Fitting a minibinder to a bacterial HD phosphohydrolase domain

A phenylalanine sits next to an aspartate on one helix of this target, an oily ring in a binding site otherwise rich in polar side chains. The protein is the HD subdomain of a bacterial metal-dependent phosphohydrolase, and its partner here is a helical minibinder of 71 residues.

Target sequence: MSKQLMAALLLRMASYNGSDTRRIDHALKVYGYAQMIGGNEEMPAPVRANLLMAAVLHDIGIHNAEAKYHSAAGRYQEIEGPPVARAILEELGVPVEMAERVYFLVGHHHSYTQVDGPDFQALIEADFLVNIEEDGLSKESAASIGEKYFRTESGKALLSSLFGVSAE

Starting binder: MRRLTLSEILERNRAFLDAIERGELSDEEIDAIYEKTFKRFEELAQRSDDPSVYRKARDYRRDVRYYRRRQ

Predicted structure:
Amino acid sequence: MSKQLMAALLLRMASYNGSDTRRIDHALKVYGYAQMIGGNEEMPAPVRANLLMAAVLHDIGIHNAEAKYHSAAGRYQEIEGPPVARAILEELGVPVEMAERVYFLVGHHHSYTQVDGPDFQALIEADFLVNIEEDGLSKESAASIGEKYFRTESGKALLSSLFGVSAE
Amino acid sequence: MRRLTLSEILERNRAFLDAIERGELSDEEIDAIYEKTFKRFEELAQRSDDPSVYRKARDYRRDVRYYRRRQ
Repeated sequence: MSKQLMAALLLRMASYNGSDTRRIDHALKVYGYAQMIGGNEEMPAPVRANLLMAAVLHDIGIHNAEAKYHSAAGRYQEIEGPPVARAILEELGVPVEMAERVYFLVGHHHSYTQVDGPDFQALIEADFLVNIEEDGLSKESAASIGEKYFRTESGKALLSSLFGVSAE
Repeated sequence: MRRLTLSEILERNRAFLDAIERGELSDEEIDAIYEKTFKRFEELAQRSDDPSVYRKARDYRRDVRYYRRRQ
């Protein structure tokens, strides 16, 4: 994946959210942790590209979910996210085969028991790292999340560094 | 005091969101009710093997923020 394509995707995500800077900041934080995990785990470059694009776009359905259903509940985001992600990736000329994986990740990133690859695993870990801080979760919750749902060494190291929980 | 089920928490959340939408609550009341409800979600999530309970807590926070902006 080129630096130009990633820069264009980030700009389109920011433009789509507009003045909703909280949404933009959340996506940027998830992208940052996804870069750290994907870059420090053994992950093929195409898989890492899917991870990073999905991290940027994972919450892209929230505005439509709120407008249509008056709720940002995960099931509505899963309905609304993939069409928006599709429009953006098609505009940027992303190959269909790559884009289909990204749509899948955007539409299923709430289904933590159905993780089917290292891109999906890294995405949920990156999203948890941001949500633990943003939601003010307790140290006990952070430890429980790490024990139950973290698998990557990089994600566990980040969890420990950020929240003081044991990675053992 | 008994622990609430996920269904009971979600039912109370809907009533709370409706009250926000109707403008019936001060910012202080919203903060207090939100914090209490969020702790109930957190306790449920800690004893559950289903990580989607943490996501439902996130959805709730986003919905509270959504309805506050409209008021």

Nothing here is measured: the structures are predictions, and every outcome reflects how a model rates the predicted interface.

That phenylalanine is the target's Phe128. The binder's third helix runs past it toward the target loop spanning His70 to Ala73, while its second helix lies against the target's Leu137, Ser138 and Ser141. Each round makes one or two replacements in the parent sequence, meaning the best design so far.

The first round, E42K, brings a large predicted loss. In the parent sequence, Glu42 on the binder's second helix rests against the target's Leu137 and hydrogen bonds with Ser141 and with both the side chain and backbone of Ser138. Lysine reverses the charge and cannot accept those bonds, a plausible cause, although the model finds no reliable arrangement of the complex to inspect.

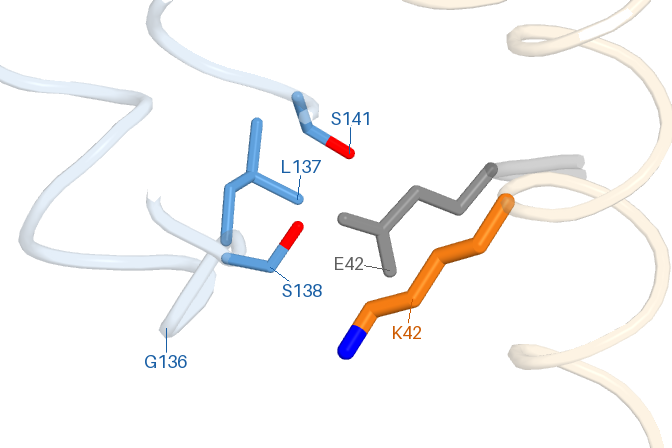
E42K near the target's Leu137, Ser138 and Ser141, with the old side chain in gray, the new one in orange and target residues in blue. Dashes in these pictures mark polar contacts in a single prediction; the text goes by what most predictions agree on, which may be fewer bonds.

K39R, on the same helix, makes no real difference in silico. The binder's Lys39 has no lasting contact with the target, whereas arginine reaches the backbone of the target's Gly136. That hydrogen bond does not register as a gain, and the replacement is set aside.

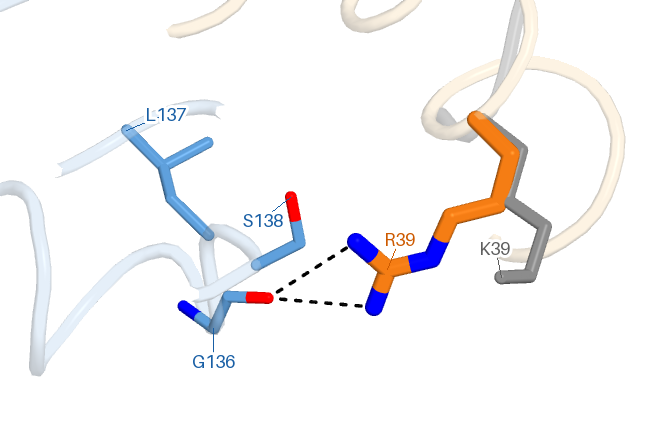
K39R beside the target's Gly136, Leu137 and Ser138.

With E42D/D59E, the design is less likely to bind, by the model, and its placement becomes uncertain. Both replacements preserve charge but alter reach. Aspartate at 42 may fall short of the target's serines, while glutamate may crowd the spot where the binder's Asp59, on the third helix, meets the target's Ala73 and Gly74 backbone. Either could be responsible.

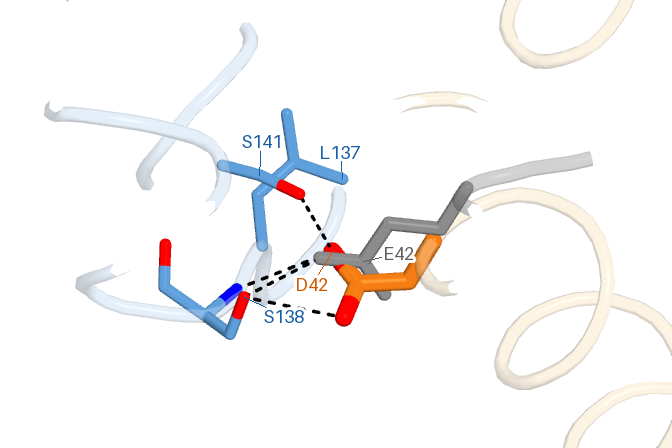
E42D with the target's Leu137, Ser138 and Ser141.

Y54M/Y66Q underperforms badly in silico. It removes two rings from the binder's third helix: Tyr54, which lies against the target's Phe128, Leu137, Ser141 and Ile145, and Tyr66, which packs and hydrogen bonds with the target's Glu66 and His70. Flexible side chains probably cover these surfaces less well, but no trustworthy complex emerges and the two effects cannot be separated.

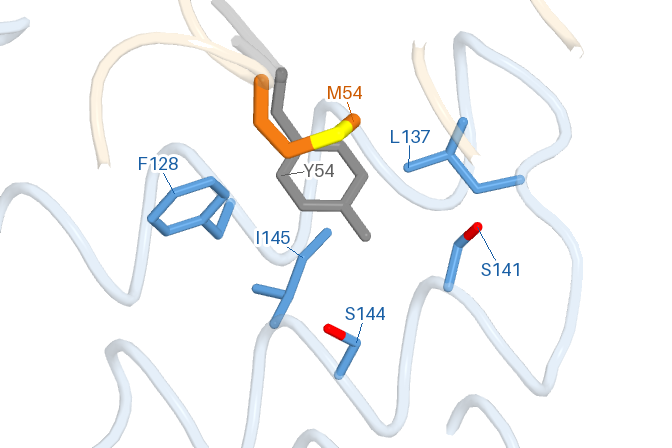
Y54M among the target's Phe128, Leu137, Ser141 and Ile145.

R55F gives a predicted gain. Arg55, on the binder's third helix, forms a salt bridge with the target's Asp127 and a hydrogen bond with its His110. Phenylalanine gives up both, but still leans on His110 and now meets Phe128 too. Nestling a ring among the target's rings appears to be worth more than the charge pair. This design becomes the parent sequence.

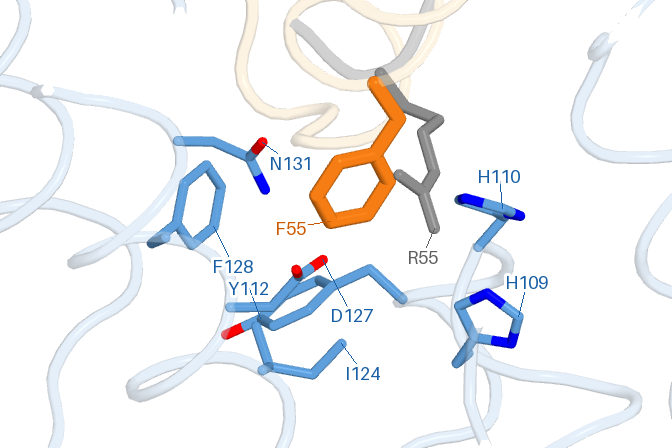
R55F near the target's His110, Tyr112, Asp127 and Phe128.

K36G leaves the prediction essentially unchanged. Neither lysine nor glycine at this position on the binder's second helix makes steady contact with the target, which fits the neutral result. The parent sequence keeps its lysine.

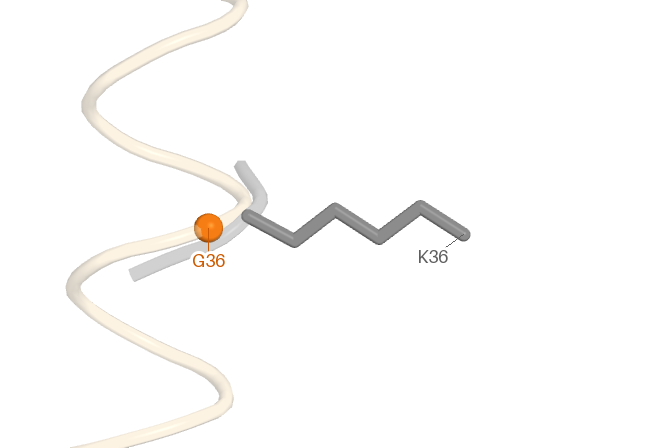
K36G, with no target residue close enough to draw.

Next, Y54L/R62L underperforms the parent sequence in silico. Leucine at 54 still touches the target's Phe128 and Ile145, but loses the tyrosine's contacts with Leu137, Ser141 and Tyr149. Further along the third helix, the binder's Arg62 has a salt bridge to the target's Asp59 and rests on its Ile62 and Ala72, of which leucine retains only Ala72. Both positions cover less surface, so this round alone cannot assign the loss.

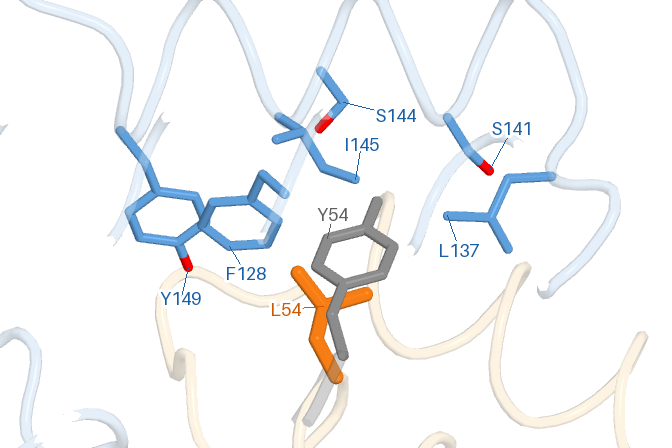
Y54L with the target's Phe128, Leu137, Ile145 and Tyr149.

E42S/R65W is far less likely to bind, by the model, which cannot place the binder with any certainty. Serine is probably too short to reproduce the hydrogen bonds of the binder's Glu42. Tryptophan removes the like-charge pairing of the binder's Arg65 with the target's Arg22, but adds considerable bulk. Its own effect is hidden by the accompanying change.

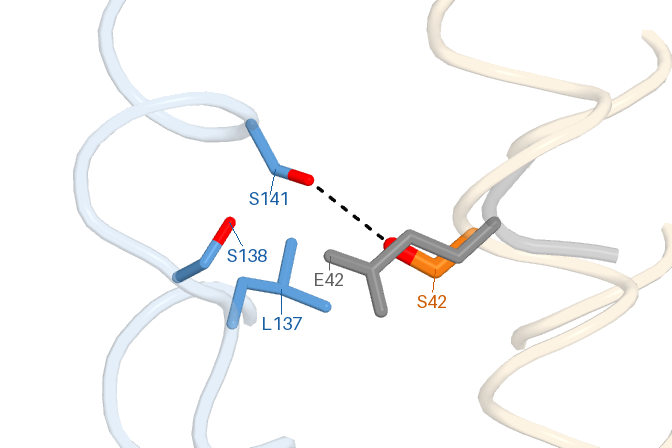
E42S beside the target's Leu137, Ser138 and Ser141.

R58S comes out about level in silico and is not kept. In the current parent sequence, Arg58 on the third helix pairs with the target's Asp127, hydrogen bonds to His110 and rests on Asn131. Serine trades all of that for a hydrogen bond to the target's Asp135, suggesting that this position can do without a positive charge.

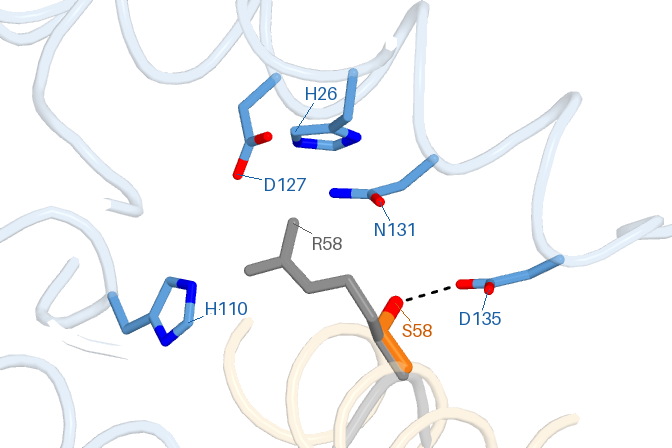
R58S with the target's His110, Asp127, Asn131 and Asp135.

R62L, now on its own, yields neither a predicted gain nor a loss. Leucine stays on the target's Ala72, and the binder's Arg58 takes over the salt bridge to the target's Asp59. The replacement also removes a positive charge from beside the target's Arg23, which may offset the reduced packing. Arg62 stays, and the result points to Y54L as the likelier source of the loss when the two were combined.

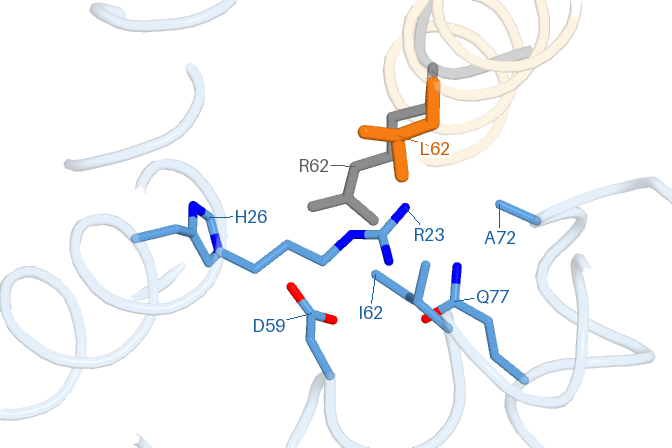
R62L near the target's Arg23, Asp59, Ile62 and Ala72.

For E42Q, the outcome is a predicted loss. Glutamine has nearly the shape of glutamate and still lies against the target's Leu137, yet the hydrogen bonds to Ser138 and Ser141 disappear. The binder's Tyr54 also slips away from Ser141. Length alone is evidently not enough: the serines seem to prefer a charged carboxylate, with both oxygens available as acceptors.

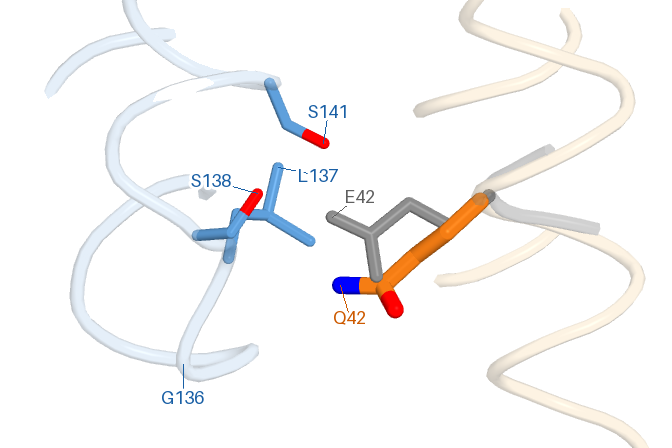
E42Q alongside the target's Leu137, Ser138 and Ser141.

K39R/Q46L outperforms the parent sequence in silico, and both replacements are carried forward. Arg39 again reaches the backbone of the target's Gly136. Leucine at 46, also on the second helix, gives up glutamine's hydrogen bonds to the target's Ser138 and Ser141 and instead packs against Glu140 and Ser141, keeping its backbone bond to Lys148. The binder's Tyr54 gains a hydrogen bond to Ser141. Since K39R alone was neutral in an earlier parent, the leucine may matter more, but it has no solo test and the two could act together.

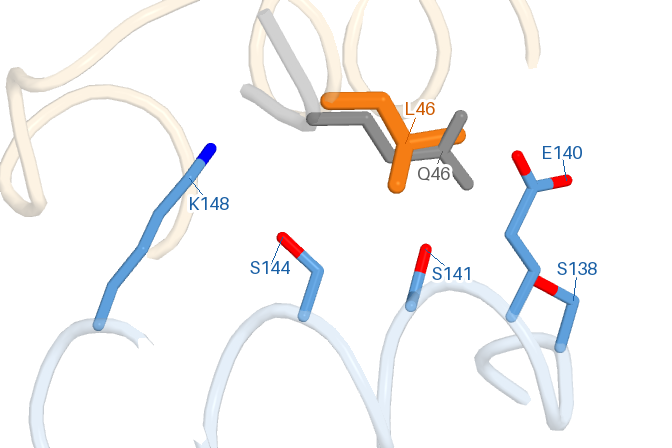
Q46L with the target's Ser138, Glu140, Ser141 and Lys148.

R61Q/D63S produces a steep predicted loss. On the binder's third helix, Arg61 forms salt bridges with the target's Glu134 and Asp135, which glutamine only grazes. The binder's Asp63 hydrogen bonds to the target's Ser71 and the backbone of Ala72, while serine makes no persistent contact. Two separate polar attachments weaken at once, and the share due to each is unknown.

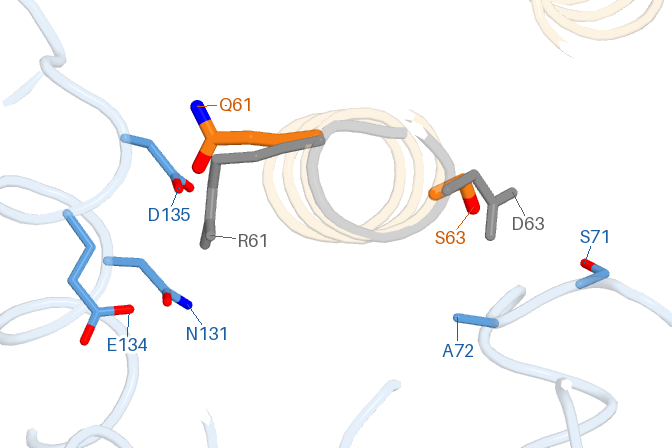
R61Q and D63S near the target's Ser71, Ala72, Glu134 and Asp135.

The single replacement R61N also makes the design less likely to bind, by the model. Short, neutral asparagine hardly reaches the target's Asp135, and the salt bridges are gone. Those neighboring acids on the target appear to call for a long, positively charged partner.

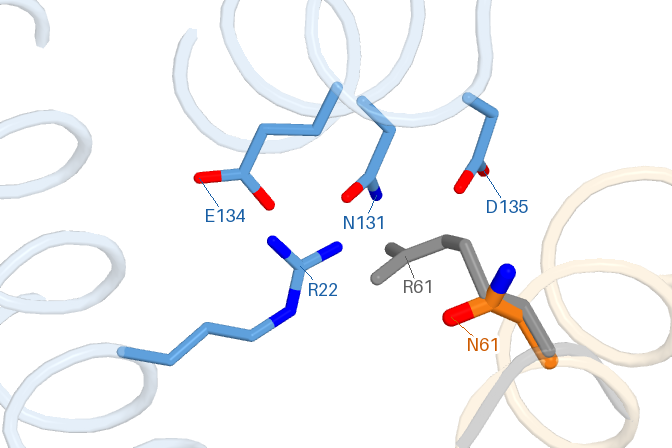
R61N beside the target's Glu134 and Asp135.

R62G underperforms in silico. Without a side chain, the binder loses its salt bridge to the target's Asp59 and its packing on Ile62, and only brushes Ala72. Elsewhere, the binder's Tyr54 leaves the target's Ser141 and Phe55 leaves Phe128. Because leucine was tolerated here earlier, the likely problem is missing bulk, or glycine's tendency to loosen a helix, more than missing charge.

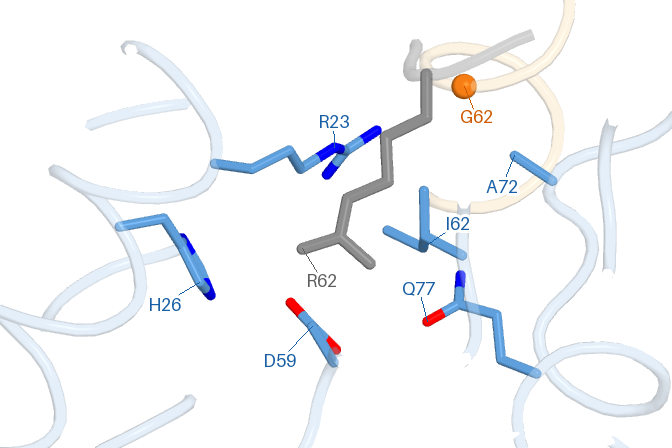
R62G with the target's Arg23, Asp59, Ile62 and Ala72.

With R58H, the design is more likely to bind, by the model. Histidine drops arginine's links to the target's Asp127 and His110, but both packs against and hydrogen bonds with Asn131 and Asp135. The binder's Asp59 picks up a hydrogen bond to His110. Serine also reached Asp135 without a gain, so the advantage may come from a compact ring that fills space while bonding. His58 joins the parent sequence.

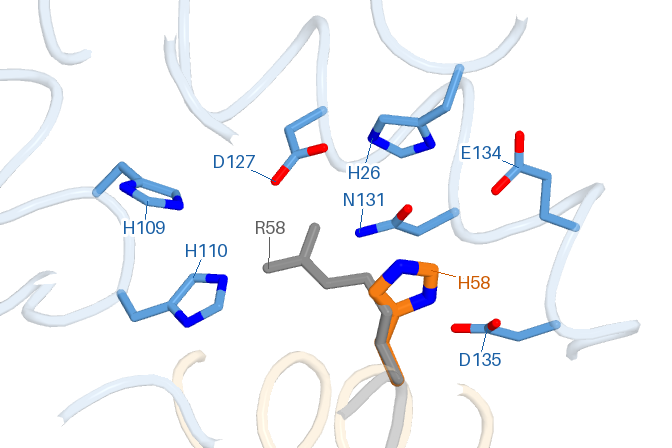
R58H among the target's His110, Asp127, Asn131 and Asp135.

Y67H is a draw in silico. Near the end of the binder's third helix, histidine makes the same hydrogen bond to the backbone of the target's His70 as tyrosine does. Either polar ring seems adequate, and tyrosine remains.

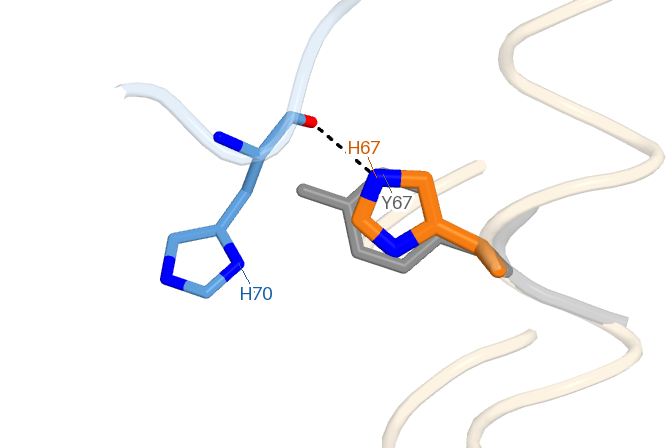
Y67H next to the target's His70.

Pairing it with a second replacement, as P51L/Y67H, results in a predicted loss. His67 behaves as before, which implicates the leucine. Like the binder's Pro51 at the start of the third helix, leucine touches the target's Tyr112, Phe128 and Tyr149, and it even adds a backbone bond to Tyr149. However, the binder's Ser48 loses its own bond to Tyr149, and Phe55 loses contact with the target's Tyr112 and Asp127. Small, rigid proline may position its neighbors better.

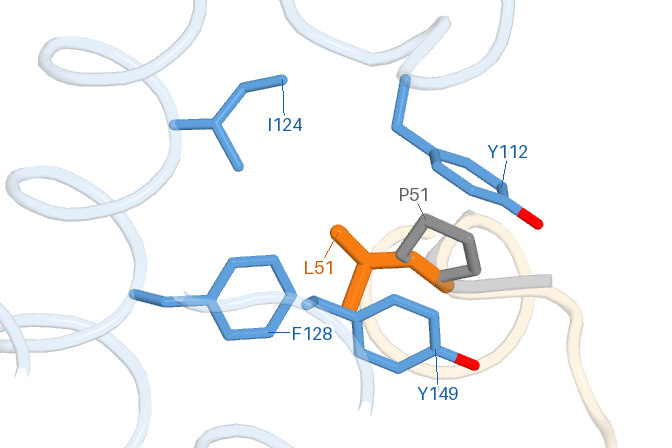
P51L with the target's Tyr112, Phe128 and Tyr149.

T37Y underperforms in silico and is dropped. Neither threonine nor tyrosine at this position on the binder's second helix has a consistent contact with the target, so the contacts offer no explanation.

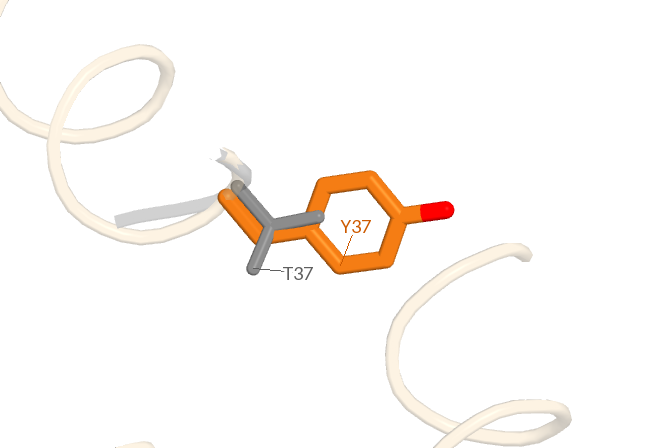
T37Y, with no target residue near enough to show.

The best design overall is the one from the R58H round, carrying K39R/Q46L/R55F/R58H. It outperforms the starting binder by a wide margin in silico, and the model is confident in its interface.

Final binder: MRRLTLSEILERNRAFLDAIERGELSDEEIDAIYEKTFRRFEELALRSDDPSVYFKAHDYRRDVRYYRRRQ

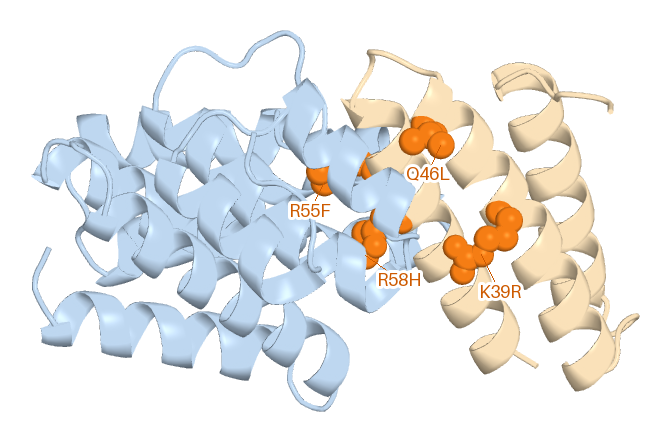
The whole final complex, with the target in pale blue, the binder in pale orange and the side chains that differ from the start as orange spheres.

The predictions favor a binder that covers the target's Phe128 and its neighbors Tyr112, Ile145 and Tyr149 with rings: proline at binder position 51, tyrosine at 54 and phenylalanine at 55. Around that patch, they favor glutamate at 42 for the target's Ser138 and Ser141, histidine at 58 for Asn131 and Asp135, and arginine at 61 for Glu134 and Asp135. Binder position 62 appears to need a substantial side chain, though not necessarily a charged one. Arg39 and Leu46 are supported as a pair, while the case for keeping the binder's Asp59, Asp63 and Tyr66 rests on their contacts and on losses in double replacements.

The changes to avoid, by the model, are neutralizing or reversing the charge at binder position 42, putting a short neutral residue at 61, glycine at 62 or tyrosine at 37, and probably shortening 42 or replacing Pro51 or Tyr54 with an aliphatic side chain. Salt bridges deserve to be judged individually on this target: those from position 61 appear important, while at 55 and 58 a well-fitted ring is predicted to do better.